The target was a ferredoxin from Bacillota: MKMSIGEKKILFVFGCPNREATVDRLYQVADLIPDPAGRKAVEVLADKLDSEGVEKWYRCFFYNMKLEMEAYYRHKAILNRIVGGSMEVDNDEIDED

The starting antibody Fv, numbered sequentially along each chain, was: VH: QVQLVQSGAEVKKPGASVKVSCKASGYTFTNDFMHWVRQAPGQGLEWMGRIVVSIGKTKYAPRLQDRVTMTRDTSTSTVYMELSSLRSEDTAVYYCARLNHFSNMNYWGQGTTVTVSS VL: DVVMTQSPLSLPVTLGQPASISCKSSQSLEDTNGNTFLHWFQQRPGQSPRRLIYKASDRDSGVPDRFSGSGSGTDFTLKISRVEAEDVGVYYCMQDQRPPLTFGQGTRLEIK

Structure prediction before any mutation:
């Protein structure tokens, strides 16, 4: 199952290594979103995680995704602080750390 | 103002079924995450399950999953809990509750007494 | 299932005195992001339950500040700094980290 960067951002904030708990958390998050499109996007993500076969790989995926997103946010913070001197940073290299 | 109003008390015989309703009001959207919790006389609280009202997806407590069915009517923000093959130990007050981990949302129905006489 | 164990089960208290209720879970109720999945409920005589505290320490709207929650991991405490007559009832801890959601046995708080 492929996850978009937007879906990974949602899981990073609200998810956990337990699939069933994450599904319930995402439905509760959706309940609080007033915008119908935003609410539906979170409901769709919850439904994807609640489908057959996801339990087999979800826990490993979550830990790997968490490391990926921690690196993603850390390197974005570094780039935002570099103002006068440009350094080329390959996001693929950052994501592999 | 959110209110949860449940259907009235019921008396049933063993082997029958009961269906309890819970109507939400004061809500501008039909987007609810609703729990059912029961309490036998003199006993503690037992979670029965929950329904995602917008899409109808359910999750039930394993001890009840073969006897409980939760449904909803999105046009009226009403949820239903049906418990089949009733036993005397199903005598309890049944509550619907709208609870949310990420907010201070904390609404309970008034409870519905179901008595199963043997 | 996550087992929730409360102590004491019966708690007589003199008006104006503090009260403390312990809740222990069979598994950690914290995740790797620091979220805590322990909540406290009050049920007054003849009434529906209501949540007092969520996420171990966050007070729900309208709950007096004499109620406080603390703890982490598997050990949690609900405290009432000065018990009032309206506090009579049964108090339950509950976890929502892992379905099925489970409650403690309850602690009956009584005056005297």

Every structure and binding effect described here was predicted, not measured.

## Mutant 1: light 33

Light Asn33 to Phe came out far behind the starting design, our first reference, in the prediction. In CDR-L1, the asparagine had hydrogen-bonded to target Lys66 and the backbone of target Phe12. The mutant could not be placed reliably, perhaps because this spot would not accept a bulky ring with no hydrogen-bonding group.

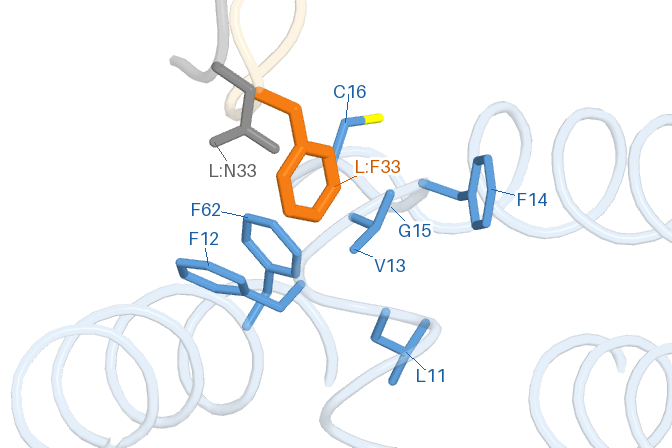
Light Asn33 (gray) to Phe (orange), overlaid on the reference pose, with target residues including Phe12 and Phe62 in blue. Each close-up shows one of several predicted models, with close polar atoms joined by dashes; only those that persist from model to model count as bonds in the text.

## Mutant 2: heavy 57

Heavy Lys57 to Val was predicted to be severely damaging. This CDR-H2 lysine had formed salt bridges with target Asp47 and Asp50. Valine, short and uncharged, could replace neither, which probably explained why no dependable complex emerged.

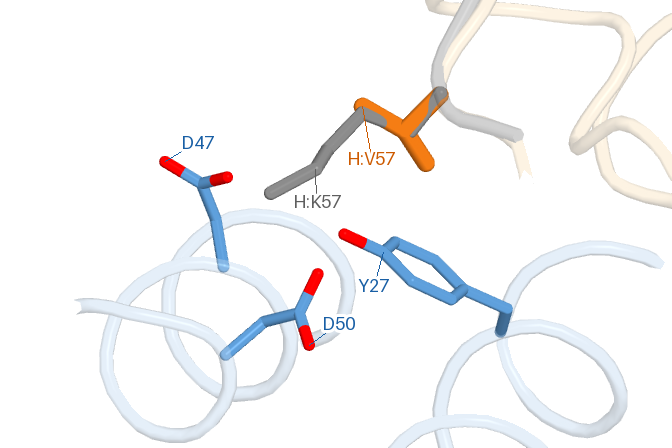
Heavy Lys57 to Val, overlaid on the reference pose, with target Tyr27, Asp47 and Asp50.

## Mutant 3: heavy 31

Heavy Asn31 to Leu came out level in the prediction and was not kept. The CDR-H1 asparagine had rested against target Arg39, whereas leucine found no lasting partner. That packing apparently counted for little.

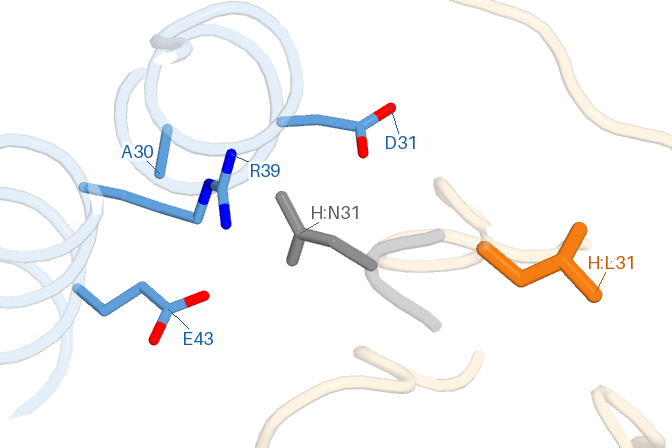
Heavy Asn31 to Leu, with target Asp31, Arg39 and Glu43.

## Mutant 4: heavy 33

With heavy Phe33 to Asn, the design fell far behind in the prediction. The ring, also in CDR-H1, had lain against target Asp24, Tyr27 and Gln28 along a helix. The mutant's placement was uncertain; a small polar amide was presumably a poor substitute for that nonpolar surface.

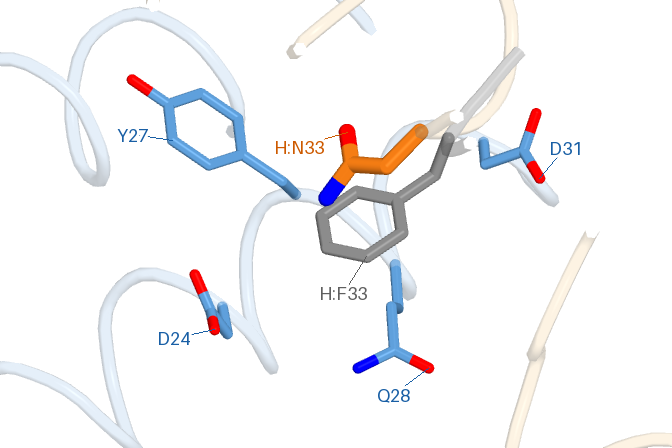
Heavy Phe33 to Asn, overlaid on the reference pose, with target Asp24, Tyr27 and Gln28.

## Mutant 5: heavy 52

Heavy Val52 to Asn was predicted to do great damage. The CDR-H2 valine had sat against target Tyr27, and asparagine gave no convincing binding mode. Since the size changed little, the likely problem was polarity beside the aromatic ring.

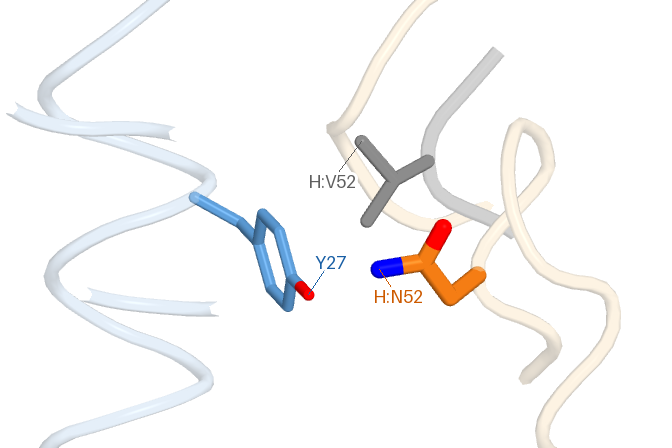
Heavy Val52 to Asn, with target Tyr27.

## Mutant 6: heavy 100 and light 99

Next came a pair, heavy Asn100 to Ile and light Pro99 to Lys, which finished far behind in the prediction. The CDR-H3 asparagine had hydrogen-bonded to the backbone of target Gln28 and touched target Leu32, while the CDR-L3 proline had met target Glu20. No trustworthy complex resulted. Losing the hydrogen bond was a plausible cause, but the blame could not be apportioned.

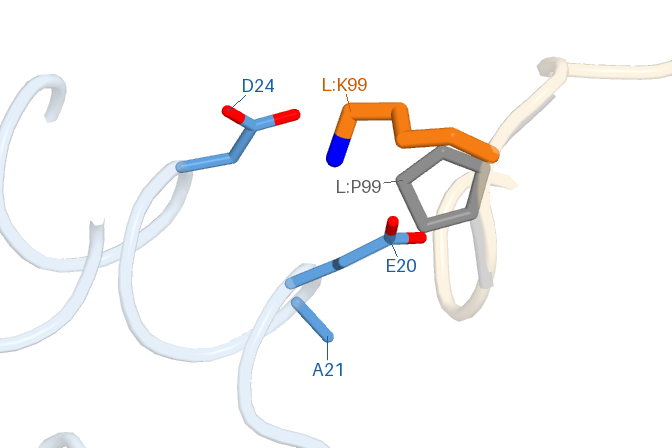
Light Pro99 to Lys, overlaid on the reference pose, with target Glu20, Ala21 and Asp24.

## Mutant 7: light 37 and 97

Together, light Phe37 to Arg and light Gln97 to Val were predicted to be highly damaging. The CDR-L1 ring had leaned on target Arg25, and the CDR-L3 glutamine had only grazed target Ala21. The mutant had no well-defined position. Arginine facing arginine suggested repulsion, although neither mutation was tested alone.

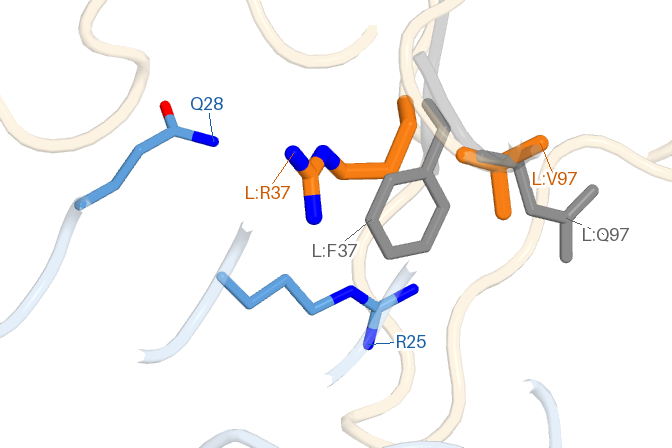
Light Phe37 to Arg and light Gln97 to Val, overlaid on the reference pose, with target Arg25 and Gln28.

## Mutant 8: heavy 102

The prediction put heavy Phe102 to Met far behind. This CDR-H3 ring had nestled among target Phe14, Arg25, Gln28 and Val29, and without it the docking became unreliable. Methionine kept the position hydrophobic, so the ring's flat, rigid shape seemed to matter.

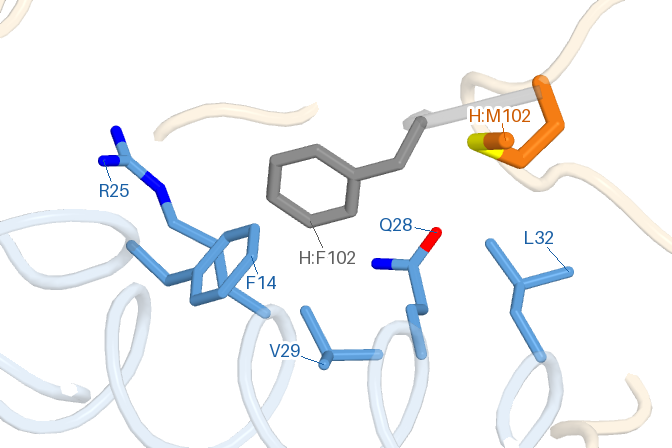
Heavy Phe102 to Met, overlaid on the reference pose, with target Phe14, Arg25, Gln28 and Val29.

## Mutant 9: heavy 52

Heavy Val52 to Ile was predicted to be tolerated, with no gain, so the reference stood. Isoleucine preserved the contact with target Tyr27, although heavy Ser54 lost its hydrogen bond to target Glu43. Set beside the asparagine mutant, this suggested a nonpolar site with room for an extra carbon.

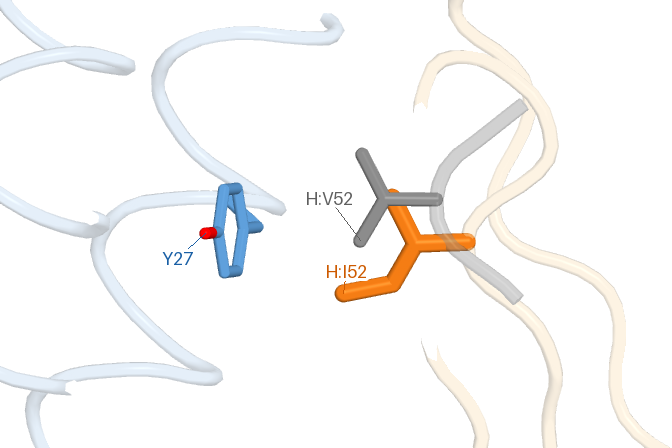
Heavy Val52 to Ile, with target Tyr27.

## Mutant 10: heavy 33

Heavy Phe33 to Arg came out a long way behind in the prediction. The ring's packing against target Asp24, Tyr27 and Gln28 gave way to an uncertain complex. You might have expected a salt bridge to that aspartate, but charge apparently could not stand in for nonpolar contact.

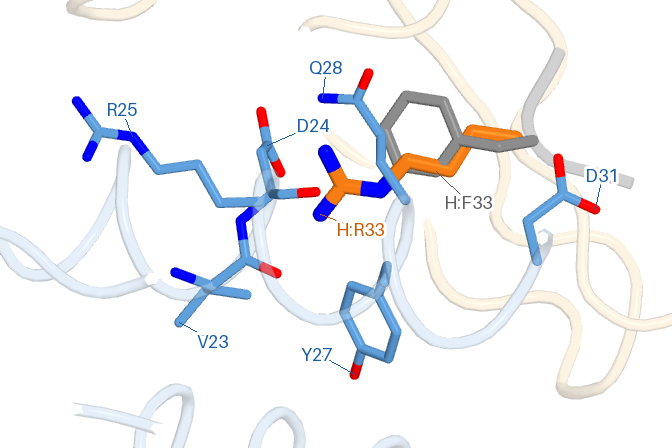
Heavy Phe33 to Arg, overlaid on the reference pose, with target Asp24, Tyr27 and Gln28.

## Mutant 11: heavy 32

Heavy Asp32 to Gly was predicted to be strongly advantageous, and this mutant became the reference. The CDR-H1 aspartate had held its negative charge near target Asp31. Glycine merely brushed that residue, and heavy Met105 now settled against it. Relief of the repulsion probably drove the gain, which came despite losing the hydrogen bond from heavy Ser54 to target Glu43.

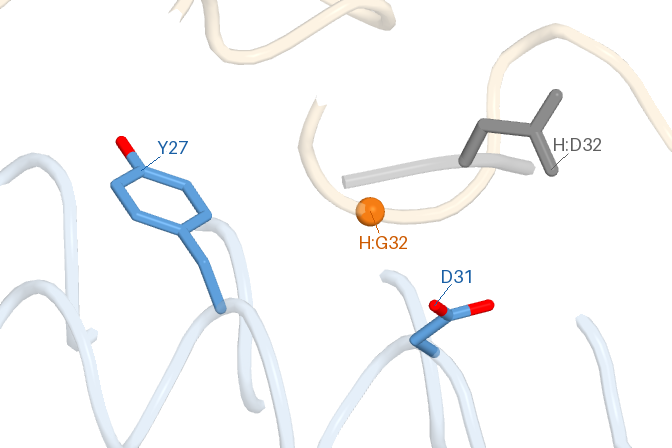
Heavy Asp32 to Gly, with target Tyr27 and Asp31.

## Mutant 12: heavy 101 and light 33

Heavy His101 to Leu with light Asn33 to Val ran about even in the prediction, and neither was kept. In CDR-H3, leucine retained the backbone hydrogen bond to target Gln28 and added packing there. Valine exchanged asparagine's hydrogen bonds for contact with target Pro17, Phe62 and Lys66. Elsewhere, heavy Ser54 regained its bond, while salt bridges from heavy Lys59 to target Glu20 and light Asp31 to target Arg25 disappeared. Gains and losses may have cancelled.

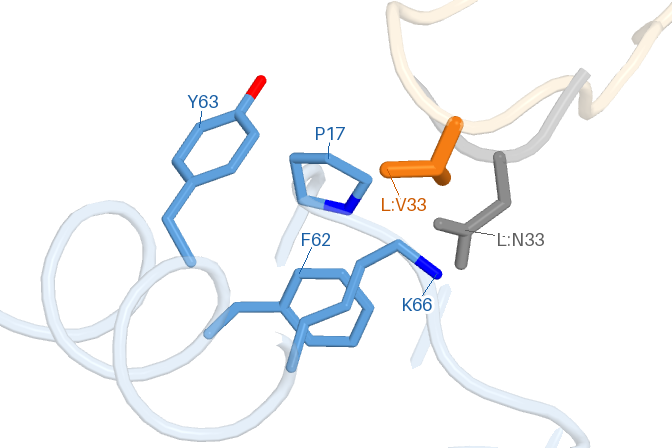
Light Asn33 to Val, with the reference overlaid on the new pose, beside target Pro17, Phe62 and Lys66.

## Mutant 13: light 99

Light Pro99 to Gly was predicted to be neutral, leaving the reference unchanged. Glycine gave up proline's contact with target Glu20 and made no steady one of its own, so that contact looked dispensable.

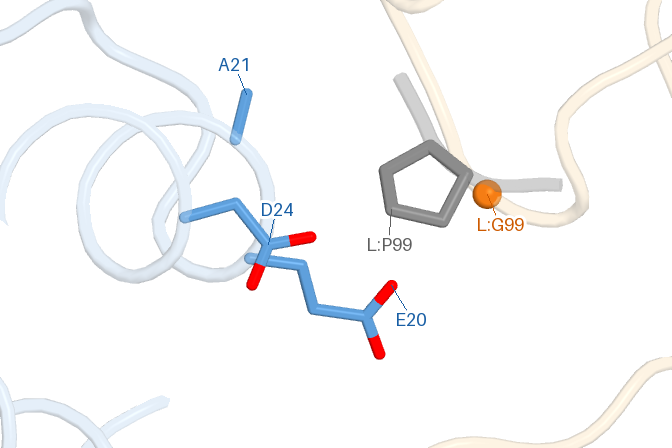
Light Pro99 to Gly, with target Glu20, Ala21 and Asp24.

## Mutant 14: light 98

Light Arg98 to Val came out ahead in the prediction and joined heavy Gly32 in the reference. Both CDR-L3 side chains only skimmed target Asn18, so direct contacts did not explain the result. The benefit may have been indirect: neighboring light Gln97 gained a hydrogen bond to target Arg25, though heavy Ile55 lost contact with target Tyr27.

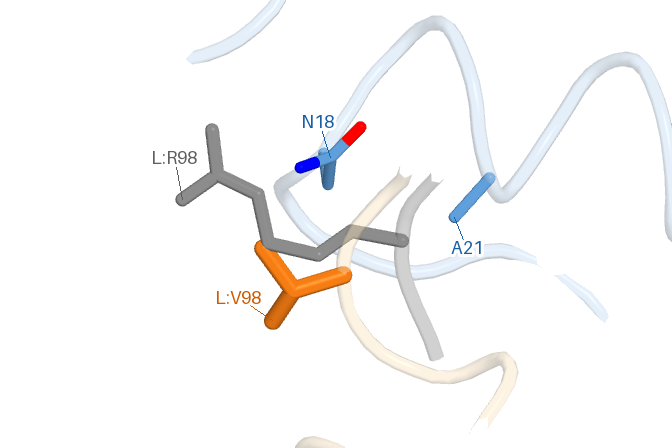
Light Arg98 to Val, with target Asn18 and Ala21.

## Mutant 15: heavy 100

For heavy Asn100 to Glu, the predicted damage was large. Glutamate still touched target Gln28 but lost the hydrogen bond to its backbone and the contact with target Leu32. Heavy Phe102 also parted from target Val29, and heavy Met105 from target Asp31. An acid near that aspartate may have unsettled CDR-H3, outweighing new contacts in the other heavy loops.

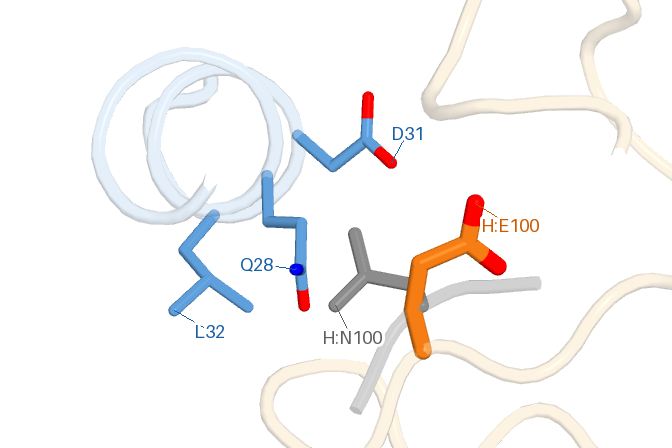
Heavy Asn100 to Glu, with target Gln28, Asp31 and Leu32.

## Mutant 16: heavy 32

Heavy Gly32 to Met fell behind in the prediction. Glycine had scarcely reached target Tyr27 and Asp31. Methionine made a backbone hydrogen bond to that aspartate, and heavy Ser54 and Ile55 recovered their contacts, but heavy Met105 lost its own. The longer side chain possibly crowded this corner.

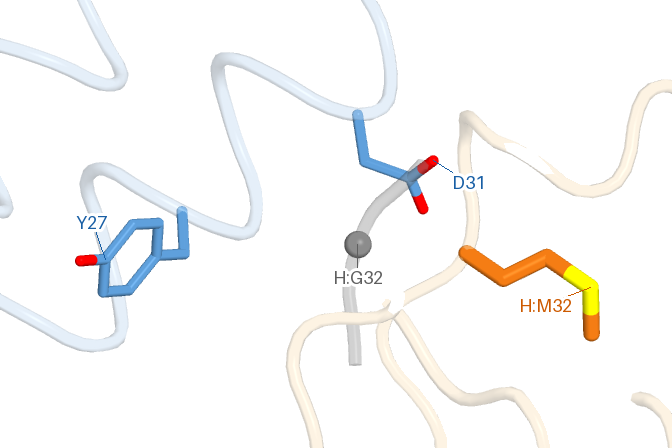
Heavy Gly32 to Met, with target Tyr27 and Asp31.

## Mutant 17: heavy 31

Heavy Asn31 to Glu was predicted to be damaging. Glutamate kept asparagine's contact with target Arg39 and even added a salt bridge, but it brought negative charge close to target Asp31. That repulsion probably outweighed the bridge. Light Thr32 also lost its backbone hydrogen bond to target Lys66.

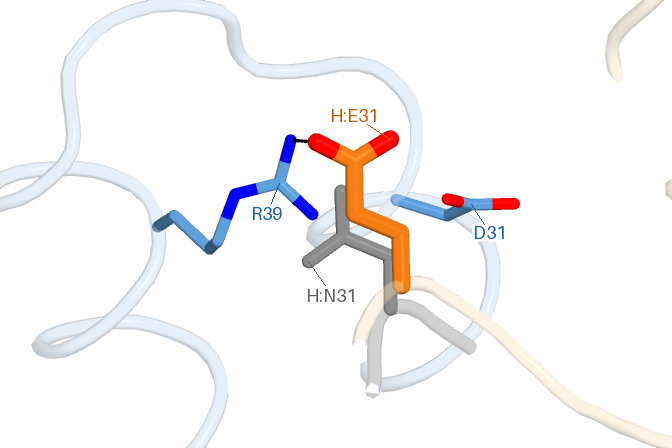
Heavy Asn31 to Glu, with target Asp31 and Arg39.

## Mutant 18: heavy 33 and light 33

Heavy Phe33 to Leu with light Asn33 to Tyr came out ahead in the prediction, and both were kept. Leucine held on to target Asp24 and Tyr27, though not Gln28. Tyrosine retained the hydrogen bond to the backbone of target Phe12, trading those to target Val13 and Lys66 for packing against target Phe12, Phe62 and Lys66. Nearby, light Thr32 swapped its bond to target Lys66 for contact with target Tyr63. The hydroxyl may have supplied what phenylalanine lacked in the first mutant, but neither mutation could be credited alone.

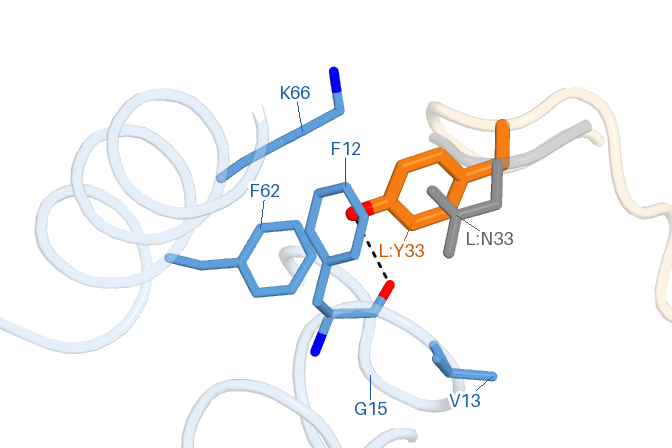
Light Asn33 to Tyr, with target Phe12, Val13, Phe62 and Lys66.

## What the predictions favored

That last mutant was the best overall, far ahead of the start in the prediction. It carried heavy Asp32 to Gly, heavy Phe33 to Leu, light Asn33 to Tyr and light Arg98 to Val.

Its sequence was: VH: QVQLVQSGAEVKKPGASVKVSCKASGYTFTNGLMHWVRQAPGQGLEWMGRIVVSIGKTKYAPRLQDRVTMTRDTSTSTVYMELSSLRSEDTAVYYCARLNHFSNMNYWGQGTTVTVSS VL: DVVMTQSPLSLPVTLGQPASISCKSSQSLEDTYGNTFLHWFQQRPGQSPRRLIYKASDRDSGVPDRFSGSGSGTDFTLKISRVEAEDVGVYYCMQDQVPPLTFGQGTRLEIK

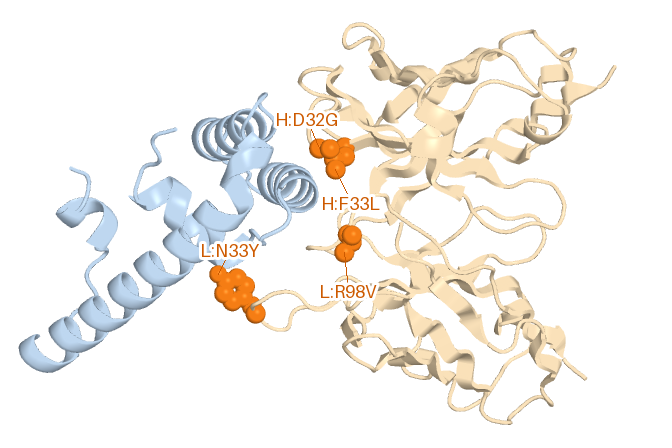
The final complex, with the target pale blue, the binder pale orange and side chains that differ from the start as orange spheres.

So what did this target want? Along the helix bearing target Tyr27 and Gln28, the predictions favored nonpolar packing: Phe at heavy 102, Leu or Phe at heavy 33, and Val or Ile at heavy 52. They also favored hydrogen bonds to the target's backbone, from Asn at heavy 100 and Tyr or Asn at light 33, although Val at the latter was tolerated in a double mutant.

Around that core, the best model matched the target's acidic residues with heavy Arg50, Lys57, Lys59 and Arg98, of which only Lys57 was tested. It surrounded target Arg25 with light Asp31, Phe37 and Gln97, and Val was preferred to Arg next door at light 98.

The predictions argued against polar or charged replacements in the nonpolar core, and against giving up the salt bridges of heavy Lys57. Near target Asp31, they favored a tiny Gly at heavy 32, and no acidic side chain at heavy 31, 32 or 100.